The target was a bacterial transcriptional regulator, or possibly one domain of it.

Target sequence: MSEKPIPKPTDSELEILQVLWQHGPSTVRFVNDQLSQKREVGYTTTLKILQLMLDKVLVLREDDSKTHVYRAAVREEETQGLLLDRFVDAAFGGSAMKLVMQALGTRSTSSDELAQIRGLLNEIEQQRRSTSNDSSDEPA

Starting sequence of the 65-residue binder: NDDDDDDLDANGRLIARTIWNYFKFFADYAMRKARRIKKINPSRGALLISLLRKLYSAAYREVFQ

Predicted structure:
């Protein structure tokens, strides 16, 4: 009865979400055709995964036609952010700072590159203050 | 078809492949965005791609050491 936050997608569910994020609402045949470009997967398997995703509310189905069209029910940016958070939790004990320090602490990161990174961070911080509550149509 | 139980070892901890896949899906997404930015702002895009490569190496080393 209670709705939980976004459930954790499996690898197969993420592949399907990527198709739906990139191509928009799609039929089972279209999704299966896209997945089949990368690996061998049957139509029936794709249908089963989509039905499980419908139960998990990872997708929604349009029920106004004979041909069911599925669309992602979760936003790409939010889902990818959750995956990164889970990675940082599992691999770096929840410390994004450790990840950043390992990535930038090599001798291959020049002083000029560090200055560019500092500039980028300042720019992002300013943009967040300007747009965090202003997704143009979202005063709240 | 898959669910959470394939992601865990006998002690309920995430296995390395699952941890890596969380990062890999994010990194592929971030790289696509960085390449689009490079078309508009080549120096900014190049910086982002370089950072993602460094993050990729750090993440791979931490997971697989």
């Amino acid at each position: 009865m209670s709705e939980k936050p976004i459930p954790k997608p499996t690898d197969s569910e993420l592949e399907i979400l990527q198709v739906l994020w990139q191509h928009g609402p799609s039929t089972v045949r279209f999704v299966n055709d896209q997945l089949s470009q990368k690996r061998e997967v049957g139509y029936t398997t794709t249908l089963k995964i989509l039905q499980l995703m419908l139960d998990k509310v990872l997708v929604l189905r349009e029920d106004d036609s004979k041909t069911h069209v599925y669309r992602a029910a979760v936003r790409e940016e939010e889902t990818q952010g959750l995956l990164l958070d889970r990675f940082v939790d599992a691999a770096f004990g929840g410390s994004a700072m450790k990840l950043v320090m390992q990535a930038l602490g090599t001798r291959s990161t020049s002083s000029d590159e560090l200055a560019q990174i500092r500039g980028l961070l300042n720019e992002i911080e300013q943009q967040r203050r300007s747009t965090s509550n202003d997704s143009s149509d979202e005063p709240a | 078809n898959d669910d959470d139980d394939d992601d865990l070892d006998a002690n309920g901890r995430l296995i390395a492949r699952t941890i890596w896949n969380y990062f890999k899906f994010f990194a592929d997404y971030a790289m696509r965005k960085a390449r689009r930015i490079k078309k508009i702002n080549p120096s900014r895009g190049a910086l982002l791609i370089s950072l993602l490569r460094k993050l990729y190496s750090a993440a791979y080393r931490e997971v697989f050491q």

Nothing here was measured in a lab: the structures are computed models, and each effect was called from the score a structure prediction model gave the interface.

The first round made a single replacement, F26I, in the binder's first helix. It was predicted to destabilize the complex by a wide margin, so the parent sequence stayed as it was. Phe26 had lain against the target's Gln80 and Leu84, with its backbone hydrogen-bonded to Gln80. Ile26 touched the target's Leu83 and Leu84 instead, and both contacts with Gln80 were gone. The likely reason is size: isoleucine is smaller than phenylalanine and has no aromatic ring to spread over this patch.

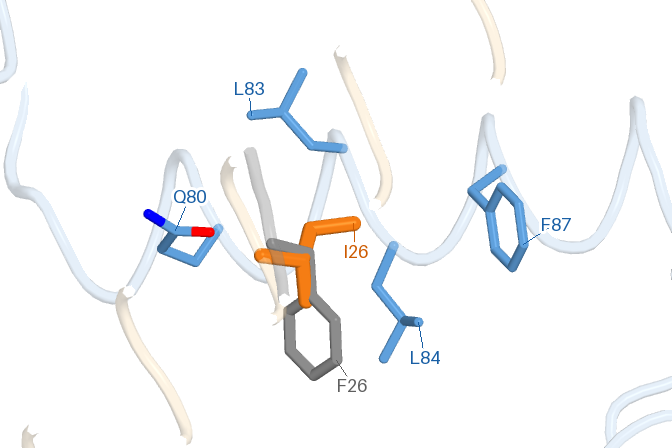
F26I beside the target's Gln80, Leu83, Leu84 and Phe87, with the old side chain in gray, the new one in orange and the target's residues in blue. These views use one predicted model apiece and draw its polar contacts as dashes; some don't hold up in repeat predictions, and the text doesn't count them.

Next came D3Y/E62W, one replacement in the binder's leading loop and one in its second helix. The double variant ranked far worse and was set aside. Asp3 had formed a salt bridge with the target's Lys56, and Tyr3 found no lasting partner. Glu62 had rested on the target's Ala91 and Phe92 and hydrogen-bonded to Gln102, whereas Trp62 kept only Ala91. Losing two polar contacts at once probably hurt, though the round can't say which position mattered more.

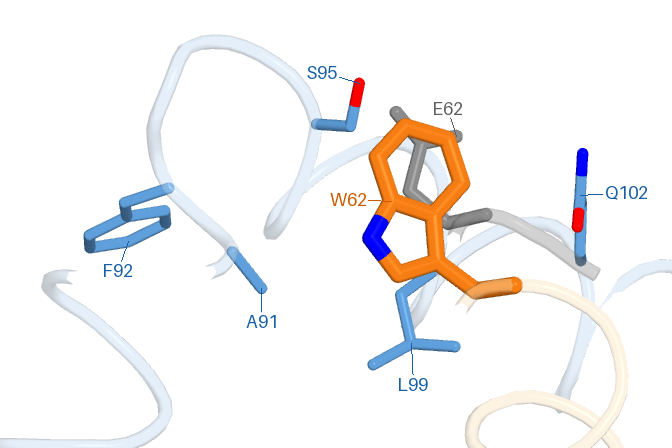
E62W in the second helix, near the target's Ala91, Phe92, Ser95, Leu99 and Gln102.

The following round replaced two neighbors in the first helix, F25S/F26W. Predicted binding was stronger, and the pair was carried forward as the new parent sequence. Phe25 had packed against the target's Leu14, Glu15 and Gln18. Ser25 held on to Leu14 and added hydrogen bonds to Gln18 and Gln80, including one from its own backbone to Gln80. Trp26 kept everything Phe26 had: the backbone bond to Gln80 and the packing on Gln80 and Leu84. A small polar side chain plausibly suits the two glutamines, but the replacements came together and neither can claim the gain.

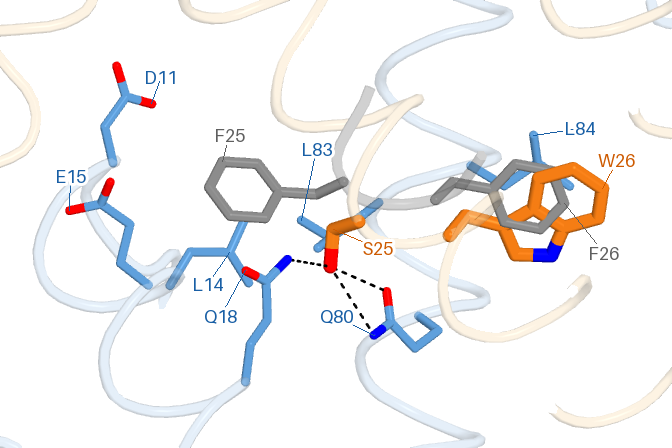
F25S and F26W among the target's Asp11, Leu14, Glu15, Gln18, Gln80, Leu83 and Leu84.

L47M/L51K then changed two leucines in the second helix. This was expected to reduce affinity sharply, and the parent sequence was kept. Leu47 had packed on the target's Gln116, Ile117 and Leu120, and Leu51 on Ile117. With both replaced, the model no longer settled on a reliable arrangement, so there were no new contacts to read. One plausible cause is the charge that Lys51 brought to a spot where leucine had met the greasy Ile117. The part played by Met47 stays unknown.

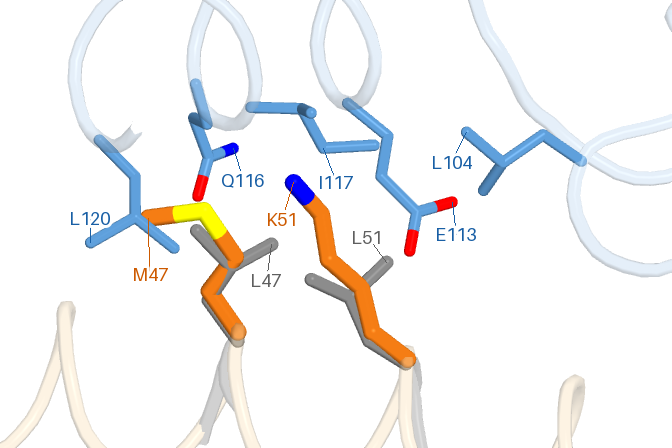
L47M and L51K, laid onto the earlier design's pose, near the target's Leu104, Glu113, Gln116, Ile117 and Leu120.

A lone replacement followed in the first helix, R32K. It ranked far worse and went no further. Arg32 had made a salt bridge with the target's Glu76; Lys32 made no steady contact at all. The whole pose moved as well, and Ser25 lost its contact with the target's Leu14 and its side-chain bond to Gln80, while Trp26 lost its backbone bond to Gln80. Lysine carries the same positive charge as arginine, so charge alone does not explain the drop, and the contacts leave its size partly unaccounted for.

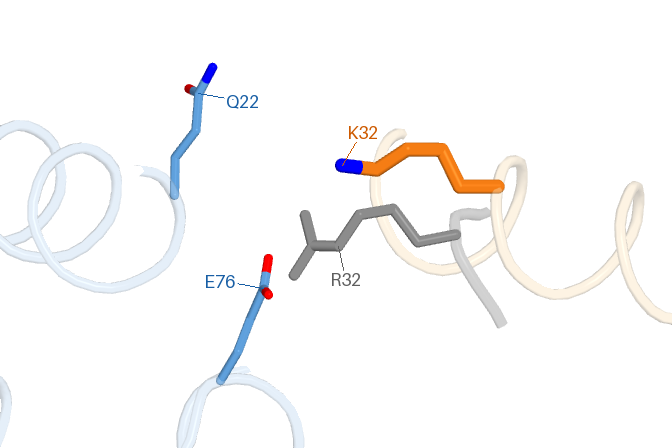
R32K and the target's Gln22 and Glu76.

I19M/R32F returned to that position with a different side chain and added a change earlier in the same helix. The result was roughly level with the parent sequence, which was retained. Ile19 had packed on the target's Phe87 and Ala90, and Met19 reached Ala91 too. Phe32, like Lys32 before it, lost the salt bridge with Glu76 and gained nothing steady in return. So losing that bridge did not always bring a large penalty. Perhaps the longer, apolar Met19 offset the loss, but the pair leaves this open.

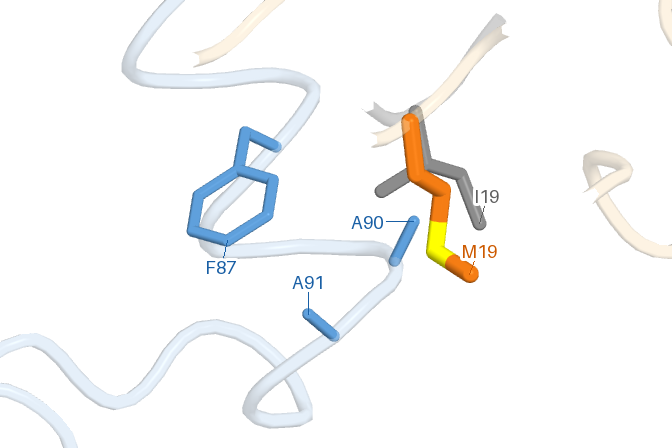
I19M against the target's Phe87, Ala90 and Ala91.

In R32K/R44K, two arginines became lysines, one in each helix. The complex was predicted to be strongly destabilized, and the parent sequence was unchanged. Lys32 again missed the target's Glu76. Arg44 had packed on the target's Leu120 and paired with Glu123, and Lys44 did neither. The pose shifted, with Asn21 losing its hydrogen bond to the target's Asp11 and Ser25 its contact with Leu14. Since R32K alone had already fared this badly, the share owed to R44K can't be separated out.

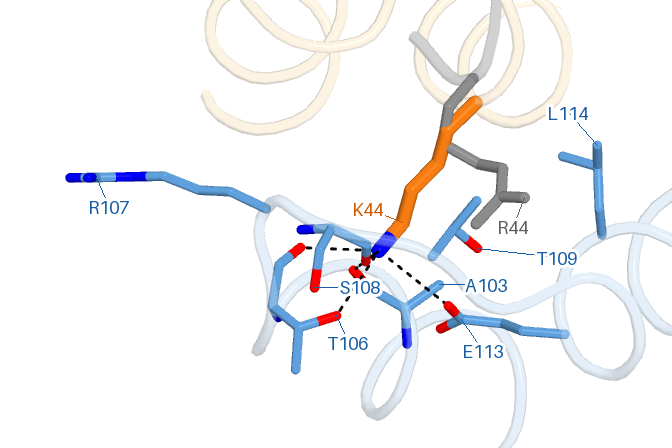
R44K, with the old binder laid onto the new pose, near the target's Ala103, Thr106, Arg107, Ser108, Thr109, Glu113 and Leu114.

The next round went back to the neighboring pair in the first helix with S25A/W26F. It ranked worse, so Ser25 and Trp26 stayed. Ala25 still touched the target's Leu14 but had lost every hydrogen bond to Gln18 and Gln80. Phe26 kept its backbone bond to Gln80 and its packing on Leu84, but no longer packed on Gln80. Alanine's side chain cannot hydrogen-bond, which probably accounts for part of the loss. The smaller ring at 26 may account for some as well.

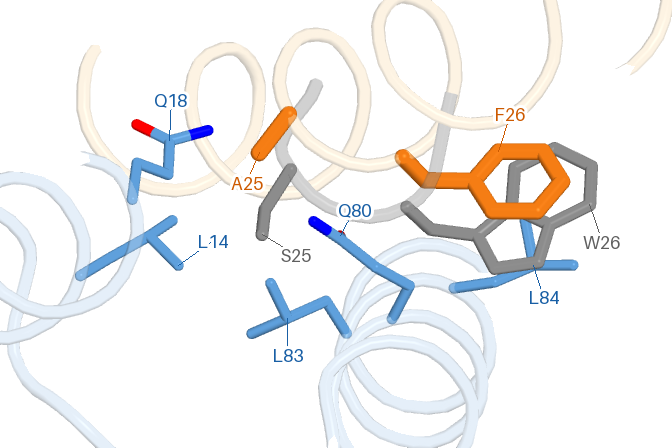
S25A and W26F near the target's Leu14, Gln18, Gln80, Leu83 and Leu84.

Y22D/L47Y put one replacement in each helix. Predicted binding was much weaker, and the pair was dropped. Tyr22 had packed on the target's Leu83 and Arg86, and Leu47 on Gln116, Ile117 and Leu120. The model could not place the variant dependably, so its contacts say nothing. A likely contributor is Asp22, a small charged side chain where a broad aromatic one had rested partly on a leucine. Tyr47 may have contributed too.

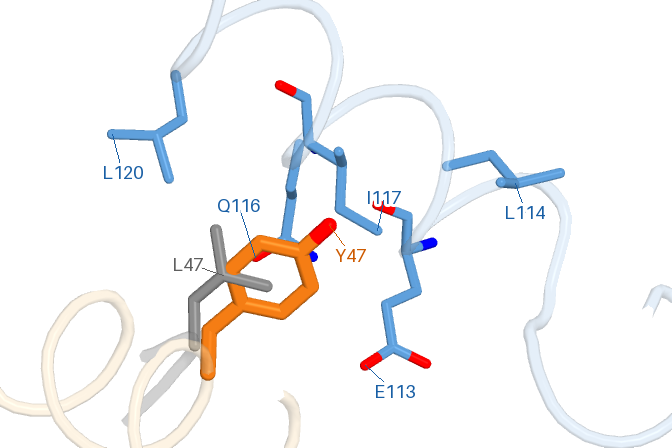
L47Y, laid onto the earlier design's pose, near the target's Glu113, Leu114, Gln116, Ile117 and Leu120.

E62Q was a single replacement near the end of the second helix. It ranked better than the parent sequence and took its place. In that parent, Glu62 packed on the target's Ala91 and Phe92 without a hydrogen bond. Gln62 kept the packing and added two bonds, one to the backbone of Ala91 and one to Gln102. Glutamine is neutral and can both give and receive hydrogen bonds, which probably suits this polar spot. Because nothing else changed, the gain belongs to this replacement.

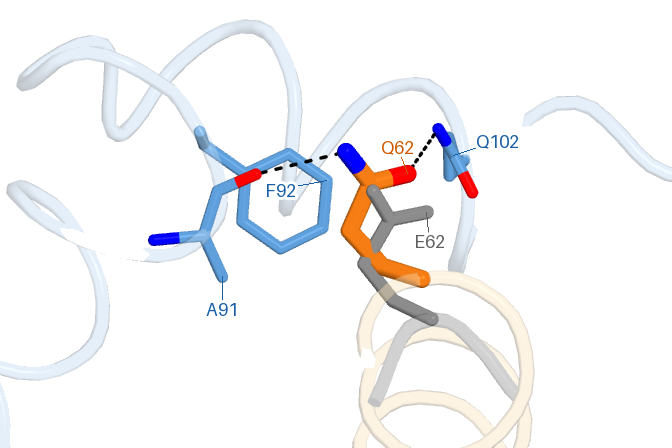
E62Q beside the target's Ala91, Phe92 and Gln102.

The round after that combined Y22W/Q62K. It came out about even with the parent sequence and was not adopted. Tyr22 had packed on the target's Lys8, Leu83 and Arg86; Trp22 kept all three and added Phe87. Lys62 still lay on Ala91 and Phe92 but lost both of Gln62's hydrogen bonds. A larger aromatic surface may have balanced the lost polar contacts, though the pair can't prove it.

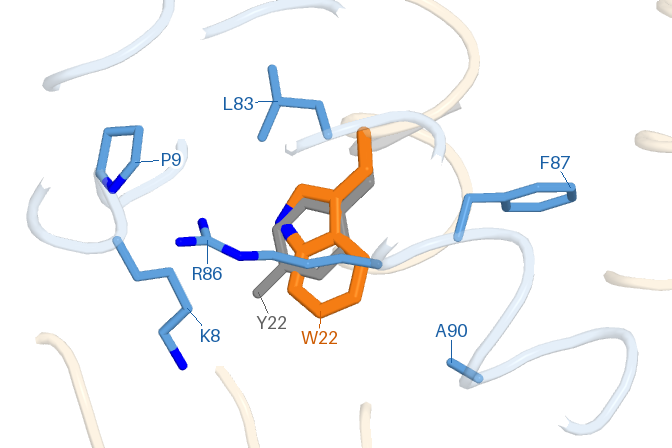
Y22W near the target's Lys8, Pro9, Leu83, Arg86, Phe87 and Ala90.

S25A/W26F was then tried again, this time with Gln62 in the background. Once more it ranked worse, and the parent sequence held. Ser25 had touched the target's Leu14 and hydrogen-bonded to Gln18 and Gln80; Ala25 kept only Leu14. Phe26 retained the backbone bond to Gln80 and the contact with Leu84, but not the packing on Gln80. The same inference fits: alanine has no polar group to offer the glutamines. The split between the two positions is still unresolved.

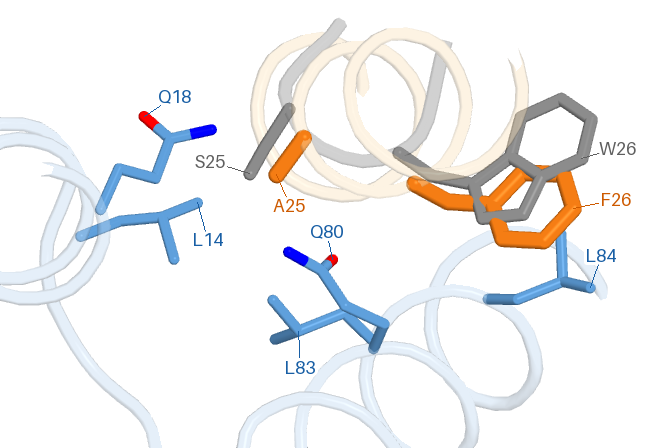
S25A and W26F in the Gln62 background, with the target's Leu14, Gln18, Gln80, Leu83 and Leu84.

K54I stood alone in the second helix. It was expected to reduce affinity, and Lys54 was kept. Lys54 had packed on the target's Ala103, hydrogen-bonded to the backbone of Ser108 and formed a salt bridge with Glu113. Ile54 kept Ala103 and picked up Arg107, but both polar contacts vanished. Nearby, Leu55 lost its contact with Ala103 and Gln62 its bond to Gln102. Isoleucine has no charge to offer Glu113, which is the simplest explanation.

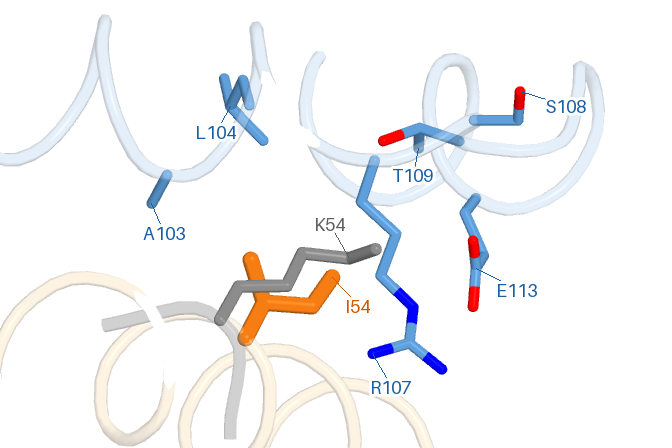
K54I near the target's Ala103, Leu104, Arg107, Ser108, Thr109 and Glu113.

L55W/A58N altered two more positions of that helix. The pair ranked far below the parent sequence and was discarded. Leu55 had packed on the target's Leu99 and Ala103, and Ala58 on Gln102 and Ala103. No dependable pose came back for the variant. Both new side chains are bulkier than the old ones, so crowding is a reasonable guess, but the round can't assign blame.

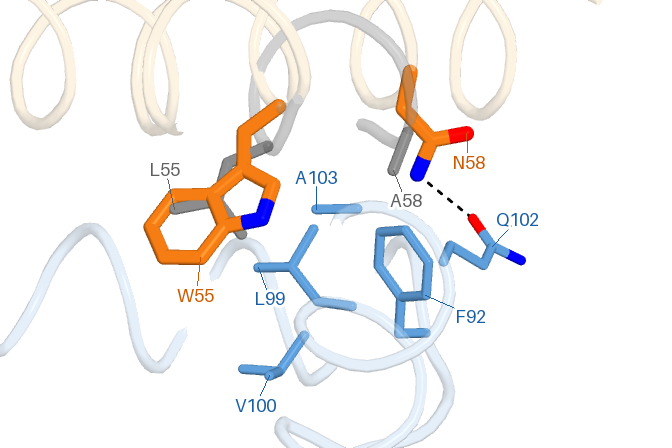
L55W and A58N near the target's Phe92, Leu99, Val100, Gln102 and Ala103.

R44E/A58E introduced two acidic side chains into the second helix. The complex was predicted to be far less stable, and the parent sequence remained. Arg44 had packed on the target's Leu120 and paired with Glu123. In a shifted pose, Glu44 paired with the target's Lys8 instead, but also sat close to Asp11, which carries the same charge. Glu58 held none of Ala58's contacts with Gln102 and Ala103, and Gln62 lost its bond to Gln102. Reversing the charge at 44 probably mattered, with an unknown share from 58.

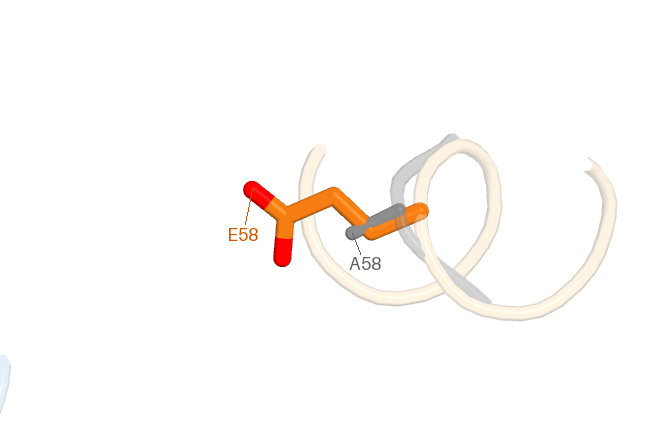
A58E, with the old binder laid onto the new pose and no target residue close enough to be drawn.

I19M/S57D joined a change in the first helix to one in the second. It was predicted to stabilize the complex, and it became the parent sequence. Met19 kept Ile19's packing on the target's Phe87 and Ala90 and added Arg86. Position 57 touched nothing steady before or after. Tyr22, itself unaltered, gained packing on the target's Pro9 and Leu14 and a hydrogen bond to the backbone of Pro9. Methionine's longer apolar side chain may have helped, but the contacts don't show what Asp57 did, so the credit stays shared.

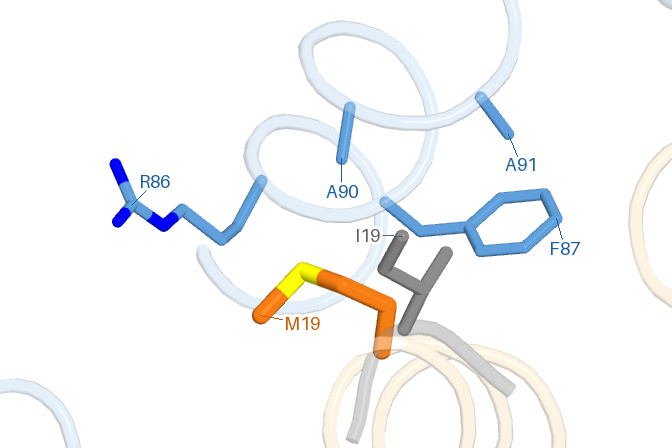
I19M against the target's Arg86, Phe87, Ala90 and Ala91.

N21Q/R44Y again touched both helices. It ranked worse, and neither replacement was kept. Asn21 had packed on the target's Asp11 and hydrogen-bonded to it; Gln21 kept the packing alone. Arg44 had its contact with Leu120 and its salt bridge with Glu123, while Tyr44 only grazed Glu123. Tyrosine is neutral and cannot replace that charge pairing, which likely cost something, as the lost bond at 21 may have done.

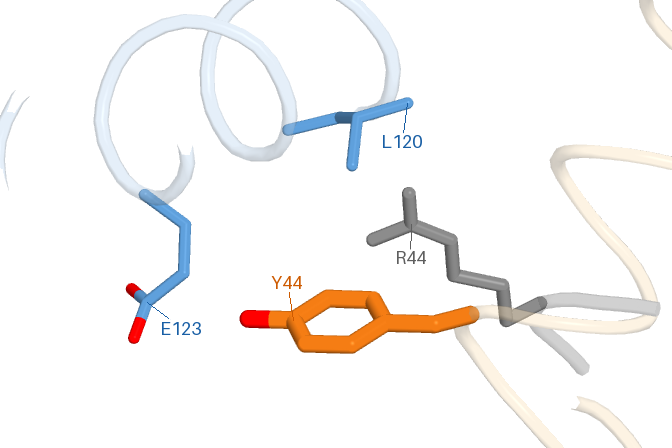
R44Y near the target's Leu120 and Glu123.

F23Y added a single hydroxyl group in the first helix. Predicted binding was far weaker, and Phe23 stayed. Phe23 had packed on the target's Leu84 and Phe87, two apolar side chains. For Tyr23 the model gave no pose worth trusting. The probable reason is that the polar hydroxyl had no welcome in such greasy surroundings, and here no second replacement clouds the result.

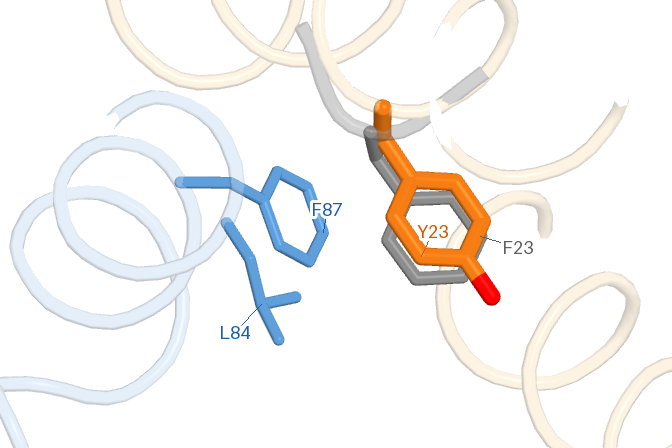
F23Y, laid onto the earlier design's pose, with the target's Leu84 and Phe87.

M19Q/A58F paired a polar side chain in the first helix with a large ring in the second. The variant ranked far worse and was rejected. Met19 had packed on the target's Arg86, Phe87 and Ala90; Gln19 kept only Ala90. Phe58 actually touched more than Ala58 had, adding the target's Phe92 and Leu99 to Gln102 and Ala103. Yet Lys54 and Leu55 both lost Ala103, and Gln62 lost its bond to the backbone of Ala91. The bulky ring may have disturbed its neighbors, while Gln19 gave up apolar contact.

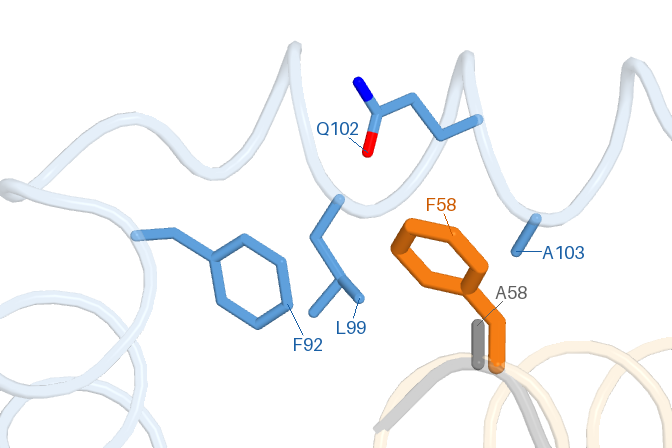
A58F near the target's Phe92, Leu99, Gln102 and Ala103.

That left the parent sequence from the I19M/S57D round as the overall best. It carries I19M, F25S, F26W, S57D and E62Q, and it ranks far better than the starting design.

Final sequence: NDDDDDDLDANGRLIARTMWNYFKSWADYAMRKARRIKKINPSRGALLISLLRKLYDAAYRQVFQ

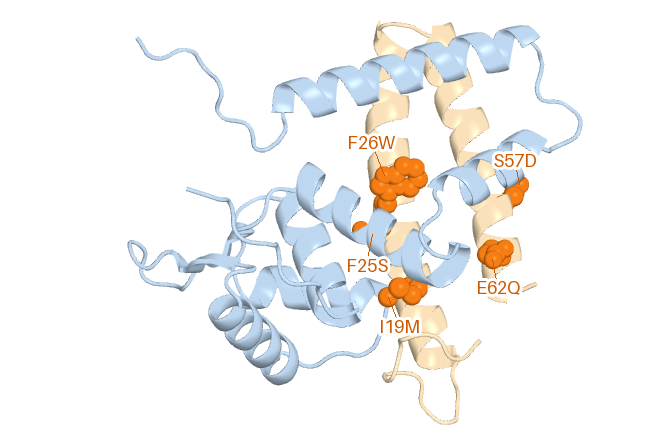
The whole final complex, with the target in pale blue, the binder in pale orange and the side chains that differ from the start as orange spheres.

So what does this target want from a binder? In the first helix, the predictions favor an apolar side chain at 19, phenylalanine at 23 and a broad aromatic at 22 and 26. Position 23 tolerated not even tyrosine, and isoleucine failed at 26. Serine at 25 looks well matched to the target's Gln18 and Gln80, though it was only ever tested together with 26. Arginine at 32 is the safer choice: lysine alone did badly, yet phenylalanine, paired with I19M, broke even.

In the second helix, the predictions favor arginine at 44, facing Glu123, and lysine at 54, near Glu113. They also favor leucine at 47, 51 and 55, and a small alanine at 58. Of these, only lysine 54 was tested by itself; the others rest on paired replacements. Glutamine at 62 has the cleanest support, having beaten glutamate on its own.

What to avoid, on the same evidence, is a polar or charged group set against the target's Phe87 and Ile117, bulk or charge at 58, and the loss of positive charge opposite the target's acidic residues.